Mutating a nanobody against a fig retrotransposon gag domain

The starting design is a nanobody (VHH) that sits across helices and loops of a retrotransposon gag domain-containing protein from Ficus carica.

Target: MDPVRVEEDRDAVTSFYESFPLVFDSTRRTVSLAAWLYDMELIFRTSHIQARLQVSLASRCLRADARLWWMTLGEQAMPERTWGHFRSLVIGRYGPIPAEGADAPPRDPEIYQDMHP

Starting nanobody: EVQLVESGGGLVQPGGSLTLSCAASGSTSGIDIMAWYRQAPGKKRELVAEIDSDGTPIYMDSVKGRFTISRDNAKNSVYLQMNSLRAEDTAVYYCAAELIRGGRIPSAHWGQGTLVTVSS

Predicted complex (target, then binder):
Amino acid sequence: MDPVRVEEDRDAVTSFYESFPLVFDSTRRTVSLAAWLYDMELIFRTSHIQARLQVSLASRCLRADARLWWMTLGEQAMPERTWGHFRSLVIGRYGPIPAEGADAPPRDPEIYQDMHP
Amino acid sequence: EVQLVESGGGLVQPGGSLTLSCAASGSTSGIDIMAWYRQAPGKKRELVAEIDSDGTPIYMDSVKGRFTISRDNAKNSVYLQMNSLRAEDTAVYYCAAELIRGGRIPSAHWGQGTLVTVSS
Repeated sequence: MDPVRVEEDRDAVTSFYESFPLVFDSTRRTVSLAAWLYDMELIFRTSHIQARLQVSLASRCLRADARLWWMTLGEQAMPERTWGHFRSLVIGRYGPIPAEGADAPPRDPEIYQDMHP
Repeated sequence: EVQLVESGGGLVQPGGSLTLSCAASGSTSGIDIMAWYRQAPGKKRELVAEIDSDGTPIYMDSVKGRFTISRDNAKNSVYLQMNSLRAEDTAVYYCAAELIRGGRIPSAHWGQGTLVTVSS
């Protein structure tokens, strides 16, 4: 176990929850899938959440059928999952989301790219 | 503040049964998911079962058919009935609760743990 990596993971997890992440309840949908995905991606960027933690943290914010679905699927699909893959799976099941237009929230660039400002 | 207190752990023979209980107290408004996790020596803490406020359970494959999670919302309590216990079920069992307020997760809470030992 790498103590530096353990400490970095603890800091990232703390920062994630301190941002009060949105819940996606697939039944009630008081927060739309698009808004929820935007919130997750914003938190990942602003709290510098490492790629290996993104899917696990976002999935803890799922409720109702989405949580049941992910918990059964996630047990089968081990830690090779990337945010892009997770995003595609969630949109495929609970989407579509609005095309990027007047009603869609802005979509951030690739979360782990180094090209930001 | 939410406090979680587990009880019901102990020593049991293989094939035996135990019931774990966990009561939440304090500012319990907004509790949504209640869950049981376990941690065996030298291993990561892992989810065992969880149950939402509607009473819908989710079980890990290793415990399906042997464990039953249930919940009493009036008492803010969650229970884990463990049957057909095996040596590999030996662990410290932790109660957890996640709160939701205004569509966001402001906090998650853990109990102190209760030891379950399955040994002949």

Numbering is sequential along each chain. The nanobody's CDR3 follows the target loop from Phe20 to Val23, making backbone hydrogen bonds through binder residues Gly103, Arg104 and Ile105. The binder's Asp32, Glu50 and Glu98 pair with a basic patch of target Arg60, Arg63 and Arg67, while its Ile58 rests on a helix. All structures and outcomes here come from computation, with no affinity measured.

Problem 1. Binder Arg104 lies against target Phe20, Pro21 and Leu22 and hydrogen-bonds to the Phe20 backbone. What does R104Y do?

Solution. It is predicted to impair binding. No reliable pose emerges, but tyrosine may be a poor substitute for arginine's flexible, charged hydrogen-bond donor.

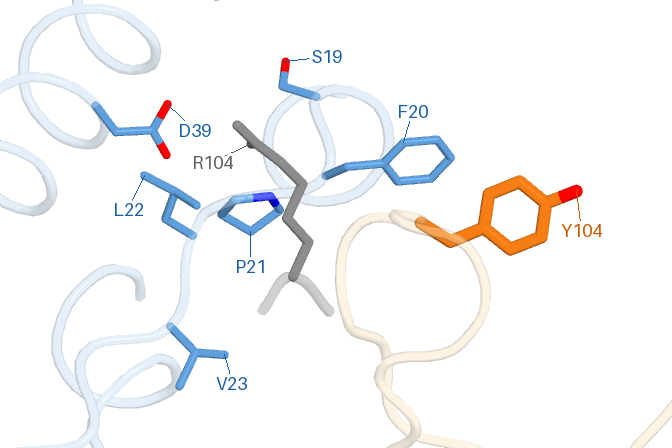
R104Y overlaid on the earlier pose near target Ser19 to Val23 and Asp39, with the old side chain gray, the new orange and target residues blue. Each close-up shows one of several predicted models, with close polar atoms joined by dashes; the discussion ignores those that don't recur across predictions.

Problem 2. In CDR1, Asp32 forms a salt bridge with target Arg63. How does D32G fare?

Solution. It is inferior by the score. Its placement is uncertain, but losing the charge pair is a likely cause.

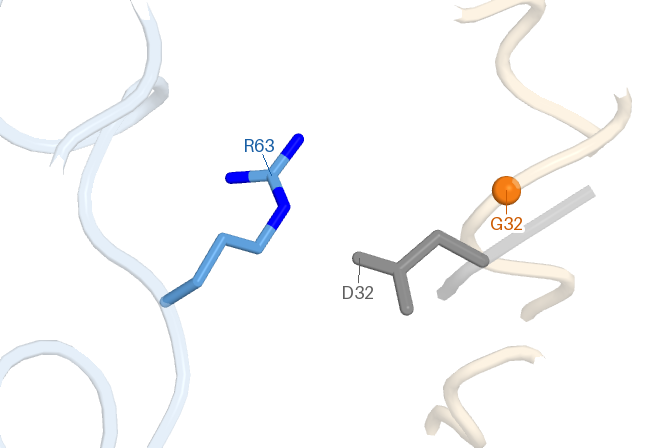
D32G beside target Arg63.

Problem 3. What if R104N replaces the arginine lying along target Phe20 to Leu22?

Solution. The mutation is computed to be strongly unfavorable. The complex cannot be modelled confidently; asparagine is probably too short to cover the loop.

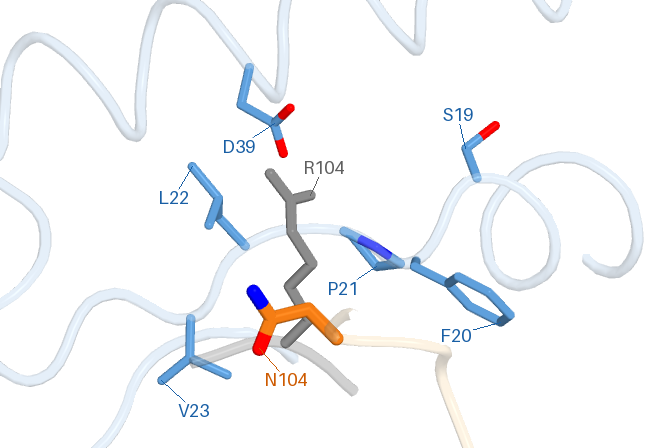
R104N overlaid on the earlier pose near target Ser19 to Val23 and Asp39.

Problem 4. In CDR3, Ile100 touches target Val23 and Arg63. What follows from I100T?

Solution. The score is essentially unchanged, so the start remains the running best. Threonine only grazes those residues, while binder Ala108 meets target Tyr17. Isoleucine's contacts appear dispensable.

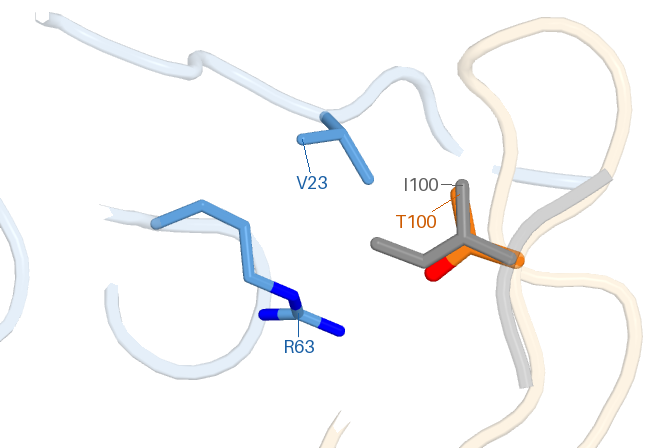
I100T near target Val23 and Arg63.

Problem 5. Pro106 in CDR3 just brushes target Phe20. How does P106L compare?

Solution. It is far superior by the score and becomes the running best. Leucine also only brushes Phe20, but binder Arg104 gains a salt bridge with target Asp39, and binder Ile105 settles against target Pro21. Binder Ile100 loses its packing. Removing proline's constraint may let CDR3 fit better.

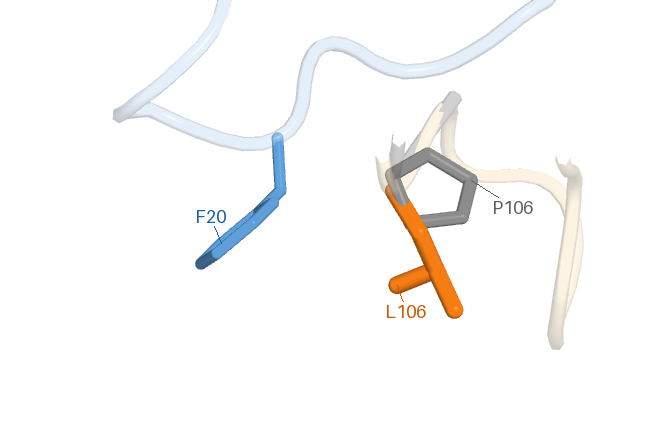
P106L beside target Phe20.

Problem 6. Binder Ile33 contacts target Arg63 and Arg67, and Glu50 in CDR2 salt-bridges the latter. What does I33D/E50A do?

Solution. Predicted binding holds level, and the pair is not kept. Asp33 bridges both arginines, while Ala50 scarcely reaches Arg67. Gain and loss may cancel.

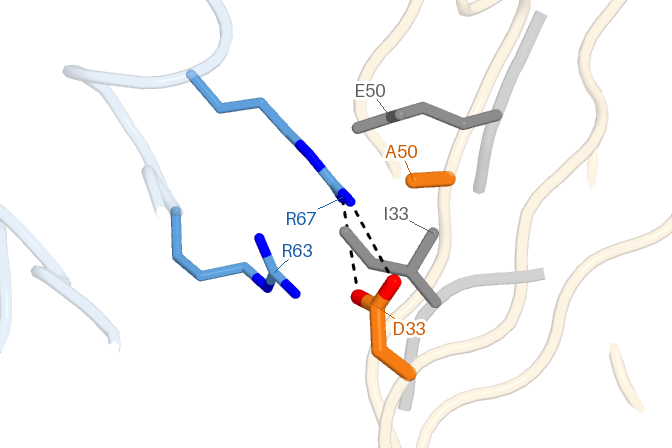
I33D/E50A near target Arg63 and Arg67.

Problem 7. Binder Ile100 now only skims target Val23 and Arg63. What about I100V?

Solution. This is computed to be favorable and is carried forward. Valine packs against Val23, although framework Leu47 leaves target Met71. A smaller hydrophobic group may suit the adjusted loop.

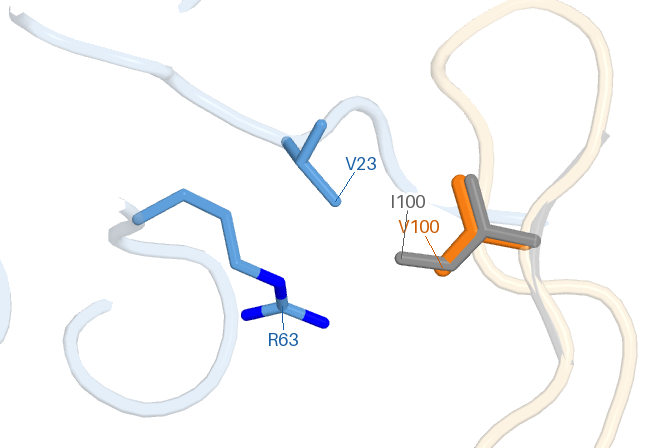
I100V near target Val23 and Arg63.

Problem 8. Binder Asp32 pairs with target Arg63. Does lengthening it with D32E matter?

Solution. The variant is inferior by the score. The salt bridge survives, but binder Ile33 loses target Arg67, suggesting that spacing matters alongside charge.

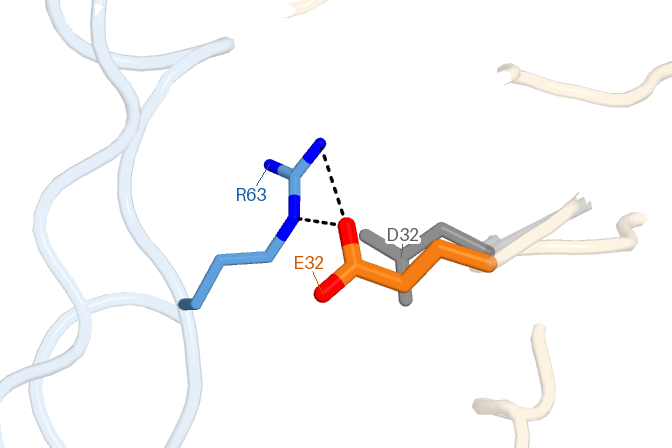
D32E beside target Arg63.

Problem 9. Binder Gly103 shares a backbone hydrogen bond with target Val23. How does G103A fare?

Solution. It is computed to be neutral and is not kept. The bond persists, and the methyl group seems tolerated.

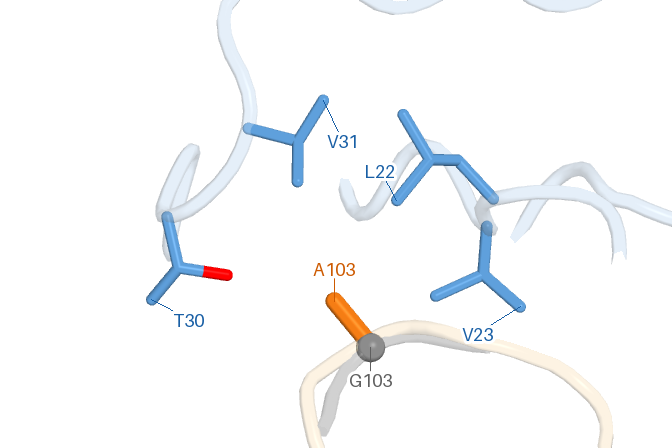
G103A near target Leu22, Val23, Thr30 and Val31.

Problem 10. Ile58 in CDR2 rests on target Arg67, Leu68 and Met71. What does I58N do?

Solution. It is predicted to impair binding severely. Asparagine retains only Met71, and its polar amide probably suits this largely nonpolar helix surface poorly.

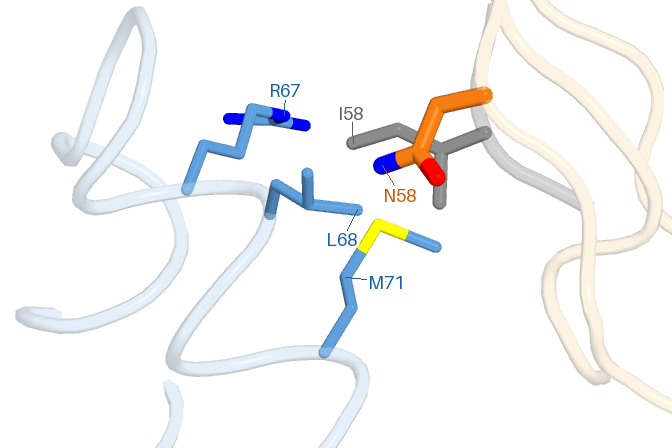
I58N against target Arg67, Leu68 and Met71.

Problem 11. Binder Ile33 contacts target Arg63 and Arg67, while binder Leu106 grazes target Phe20. What follows from I33T/L106I?

Solution. The result is about even with the running best, which stays. Thr33 only skims Arg63, and Ile106 still grazes Phe20. Ile33's packing may contribute little, though neither mutation is tested alone.

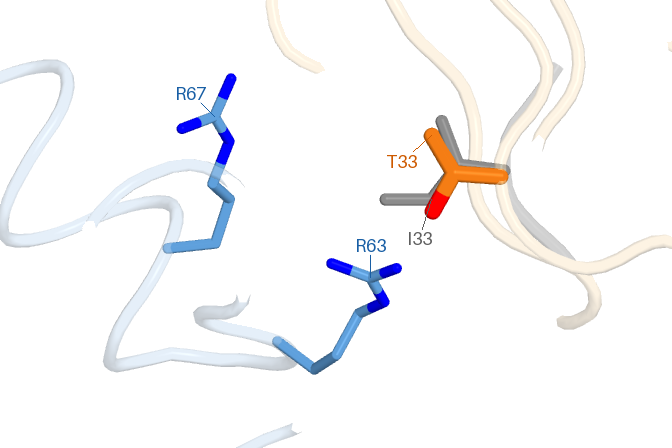
I33T near target Arg63 and Arg67.

Problem 12. What happens when D32S replaces the aspartate paired with target Arg63?

Solution. It is computed to be very unfavorable. Serine makes no lasting contact and the nanobody shifts: binder Tyr37 and Asp52 find new partners, but its Ile33, Glu50 and Ile58 lose packing on the helix. The aspartate plausibly anchors the pose.

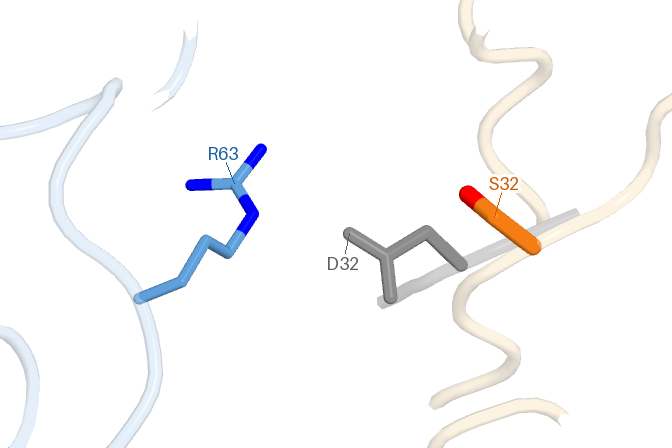
D32S beside target Arg63.

Problem 13. With binder Ile33 on target Arg63 and Arg67, and binder Leu106 grazing target Phe20, how does I33W/L106V compare?

Solution. Predicted to improve binding, the pair joins the running best. Trp33 lies against Arg63, and Val106 packs against Phe20. In CDR2, Asp52 and Thr56 reach target Ala64, while binder Asp54 nears the like-charged target Asp25. An aromatic ring suits arginine and valine may fit more snugly, but the credit cannot be divided.

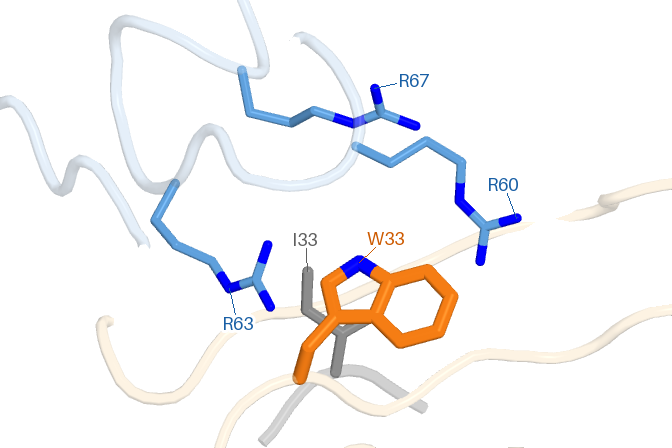
I33W near target Arg60, Arg63 and Arg67.

Problem 14. Binder Asp52 hydrogen-bonds to the target's Ala64 backbone, and binder Asp54 salt-bridges target Arg28 near Asp25. What does D52E/D54F do?

Solution. The score hardly moves, and neither mutation is kept. Glu52 preserves the hydrogen bond and touches target Arg63, while Phe54 finds no stable partner. Losing an attraction and a repulsion together may even out.

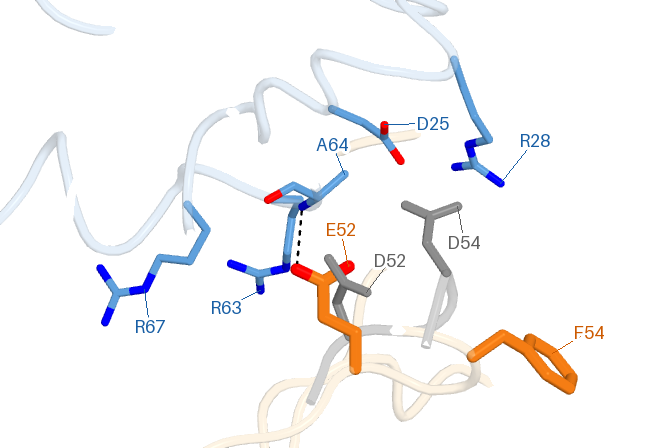
D52E/D54F near target Asp25, Arg28, Arg63, Ala64 and Arg67.

Problem 15. Binder Asp54 pairs with target Arg28, and binder Val106 rests on target Phe20. What about D54Y/V106P?

Solution. It is far inferior by the score, with no trustworthy pose. Trial 5 makes proline the likelier cause, although tyrosine may contribute.

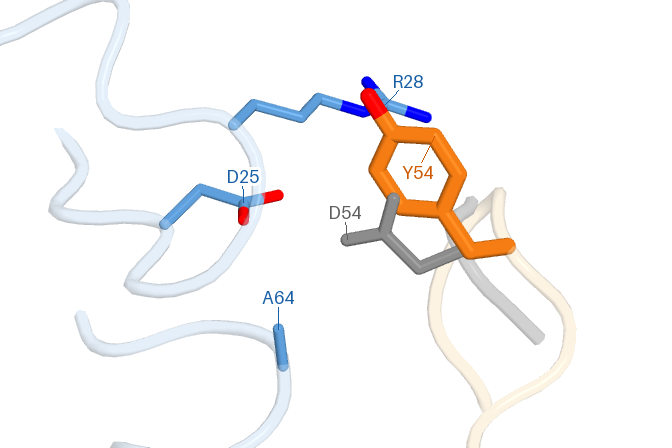
D54Y overlaid on the earlier pose near target Asp25, Arg28 and Ala64.

Problem 16. Binder Ile58 still covers target Arg67, Leu68 and Met71. How does I58N fare in the present running best?

Solution. Again it is computed to be unfavorable. Asparagine keeps only Met71, and binder Glu50 and Met60 also lose packing on the helix, consistent with a need for hydrophobic bulk.

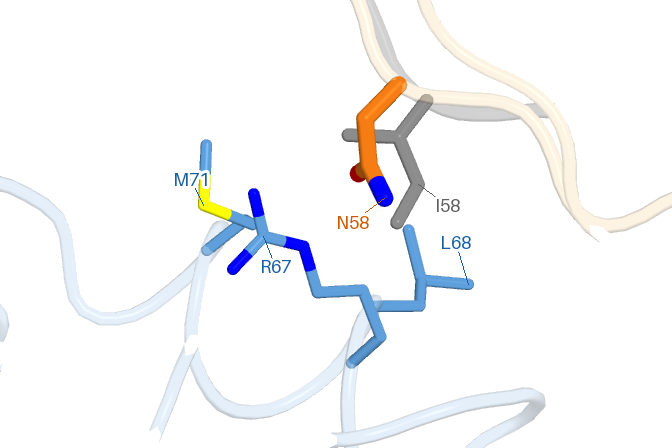
I58N beside target Arg67, Leu68 and Met71.

Problem 17. Binder Arg104 lines target Phe20 to Leu22 and pairs with target Asp39. What does R104E do?

Solution. The charge reversal is predicted to impair binding greatly. No dependable pose results, but glutamate would be expected to repel Asp39, and its side chain cannot donate a hydrogen bond to Phe20.

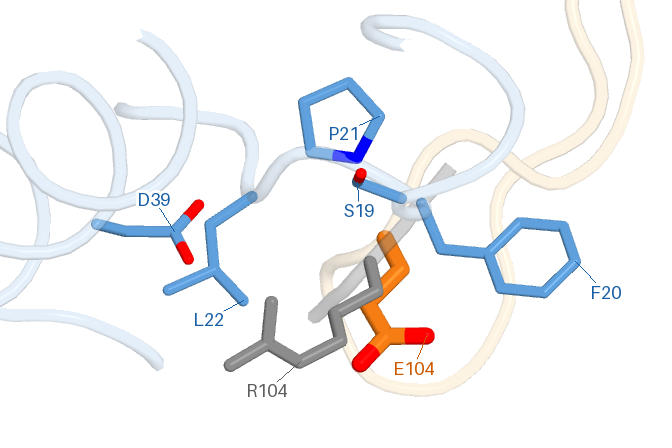
R104E near target Ser19 to Leu22 and Asp39.

Problem 18. Binder Asp54 pairs with target Arg28, and binder Arg104 engages the target's Phe20 loop and Asp39. How does D54Q/R104K compare?

Solution. The pair is inferior by the score. Gln54 has no steady partner. Lys104 touches target Phe20 and Leu22 but lacks the backbone hydrogen bond and salt bridge. Since trial 14 tolerates losing Asp54, lysine is the likelier cause, though this is not isolated.

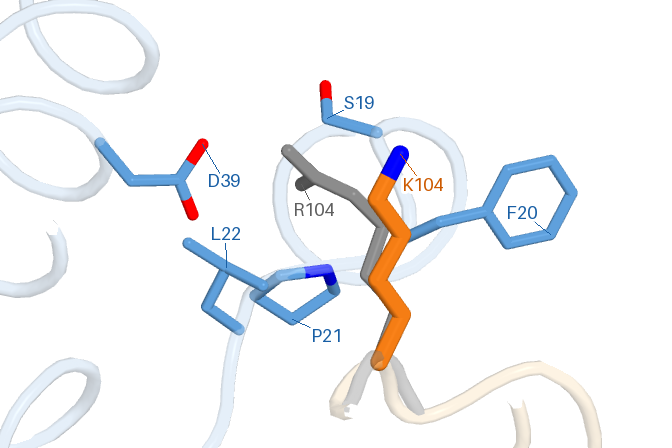
R104K near target Ser19 to Leu22 and Asp39.

The best design overall comes from trial 13 and carries I33W/I100V/P106V relative to the start. It is far superior to the start by the score, and its interface is predicted with confidence.

Final nanobody: EVQLVESGGGLVQPGGSLTLSCAASGSTSGIDWMAWYRQAPGKKRELVAEIDSDGTPIYMDSVKGRFTISRDNAKNSVYLQMNSLRAEDTAVYYCAAELVRGGRIVSAHWGQGTLVTVSS

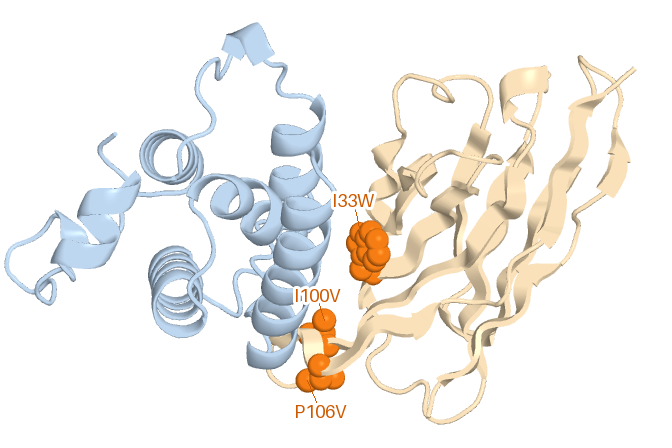
The final complex, with the target pale blue, the binder pale orange and side chains that differ from the start as orange spheres.

The predictions favor a CDR3 that pairs with the target's Phe20 to Val23 loop through the backbone of binder positions 103 and 105, with arginine at 104 reaching target Asp39. Valine suits binder position 100, and valine, leucine or isoleucine suits 106. Against the target's arginines, they favor the binder's short Asp32, accompanied by Glu50 and Glu98, with room for tryptophan at 33. The target helix calls for a hydrophobic side chain such as isoleucine at binder position 58. In the binder, they argue against proline at 106, asparagine at 58, and replacing Asp32 or Arg104, probably even with a residue of the same charge.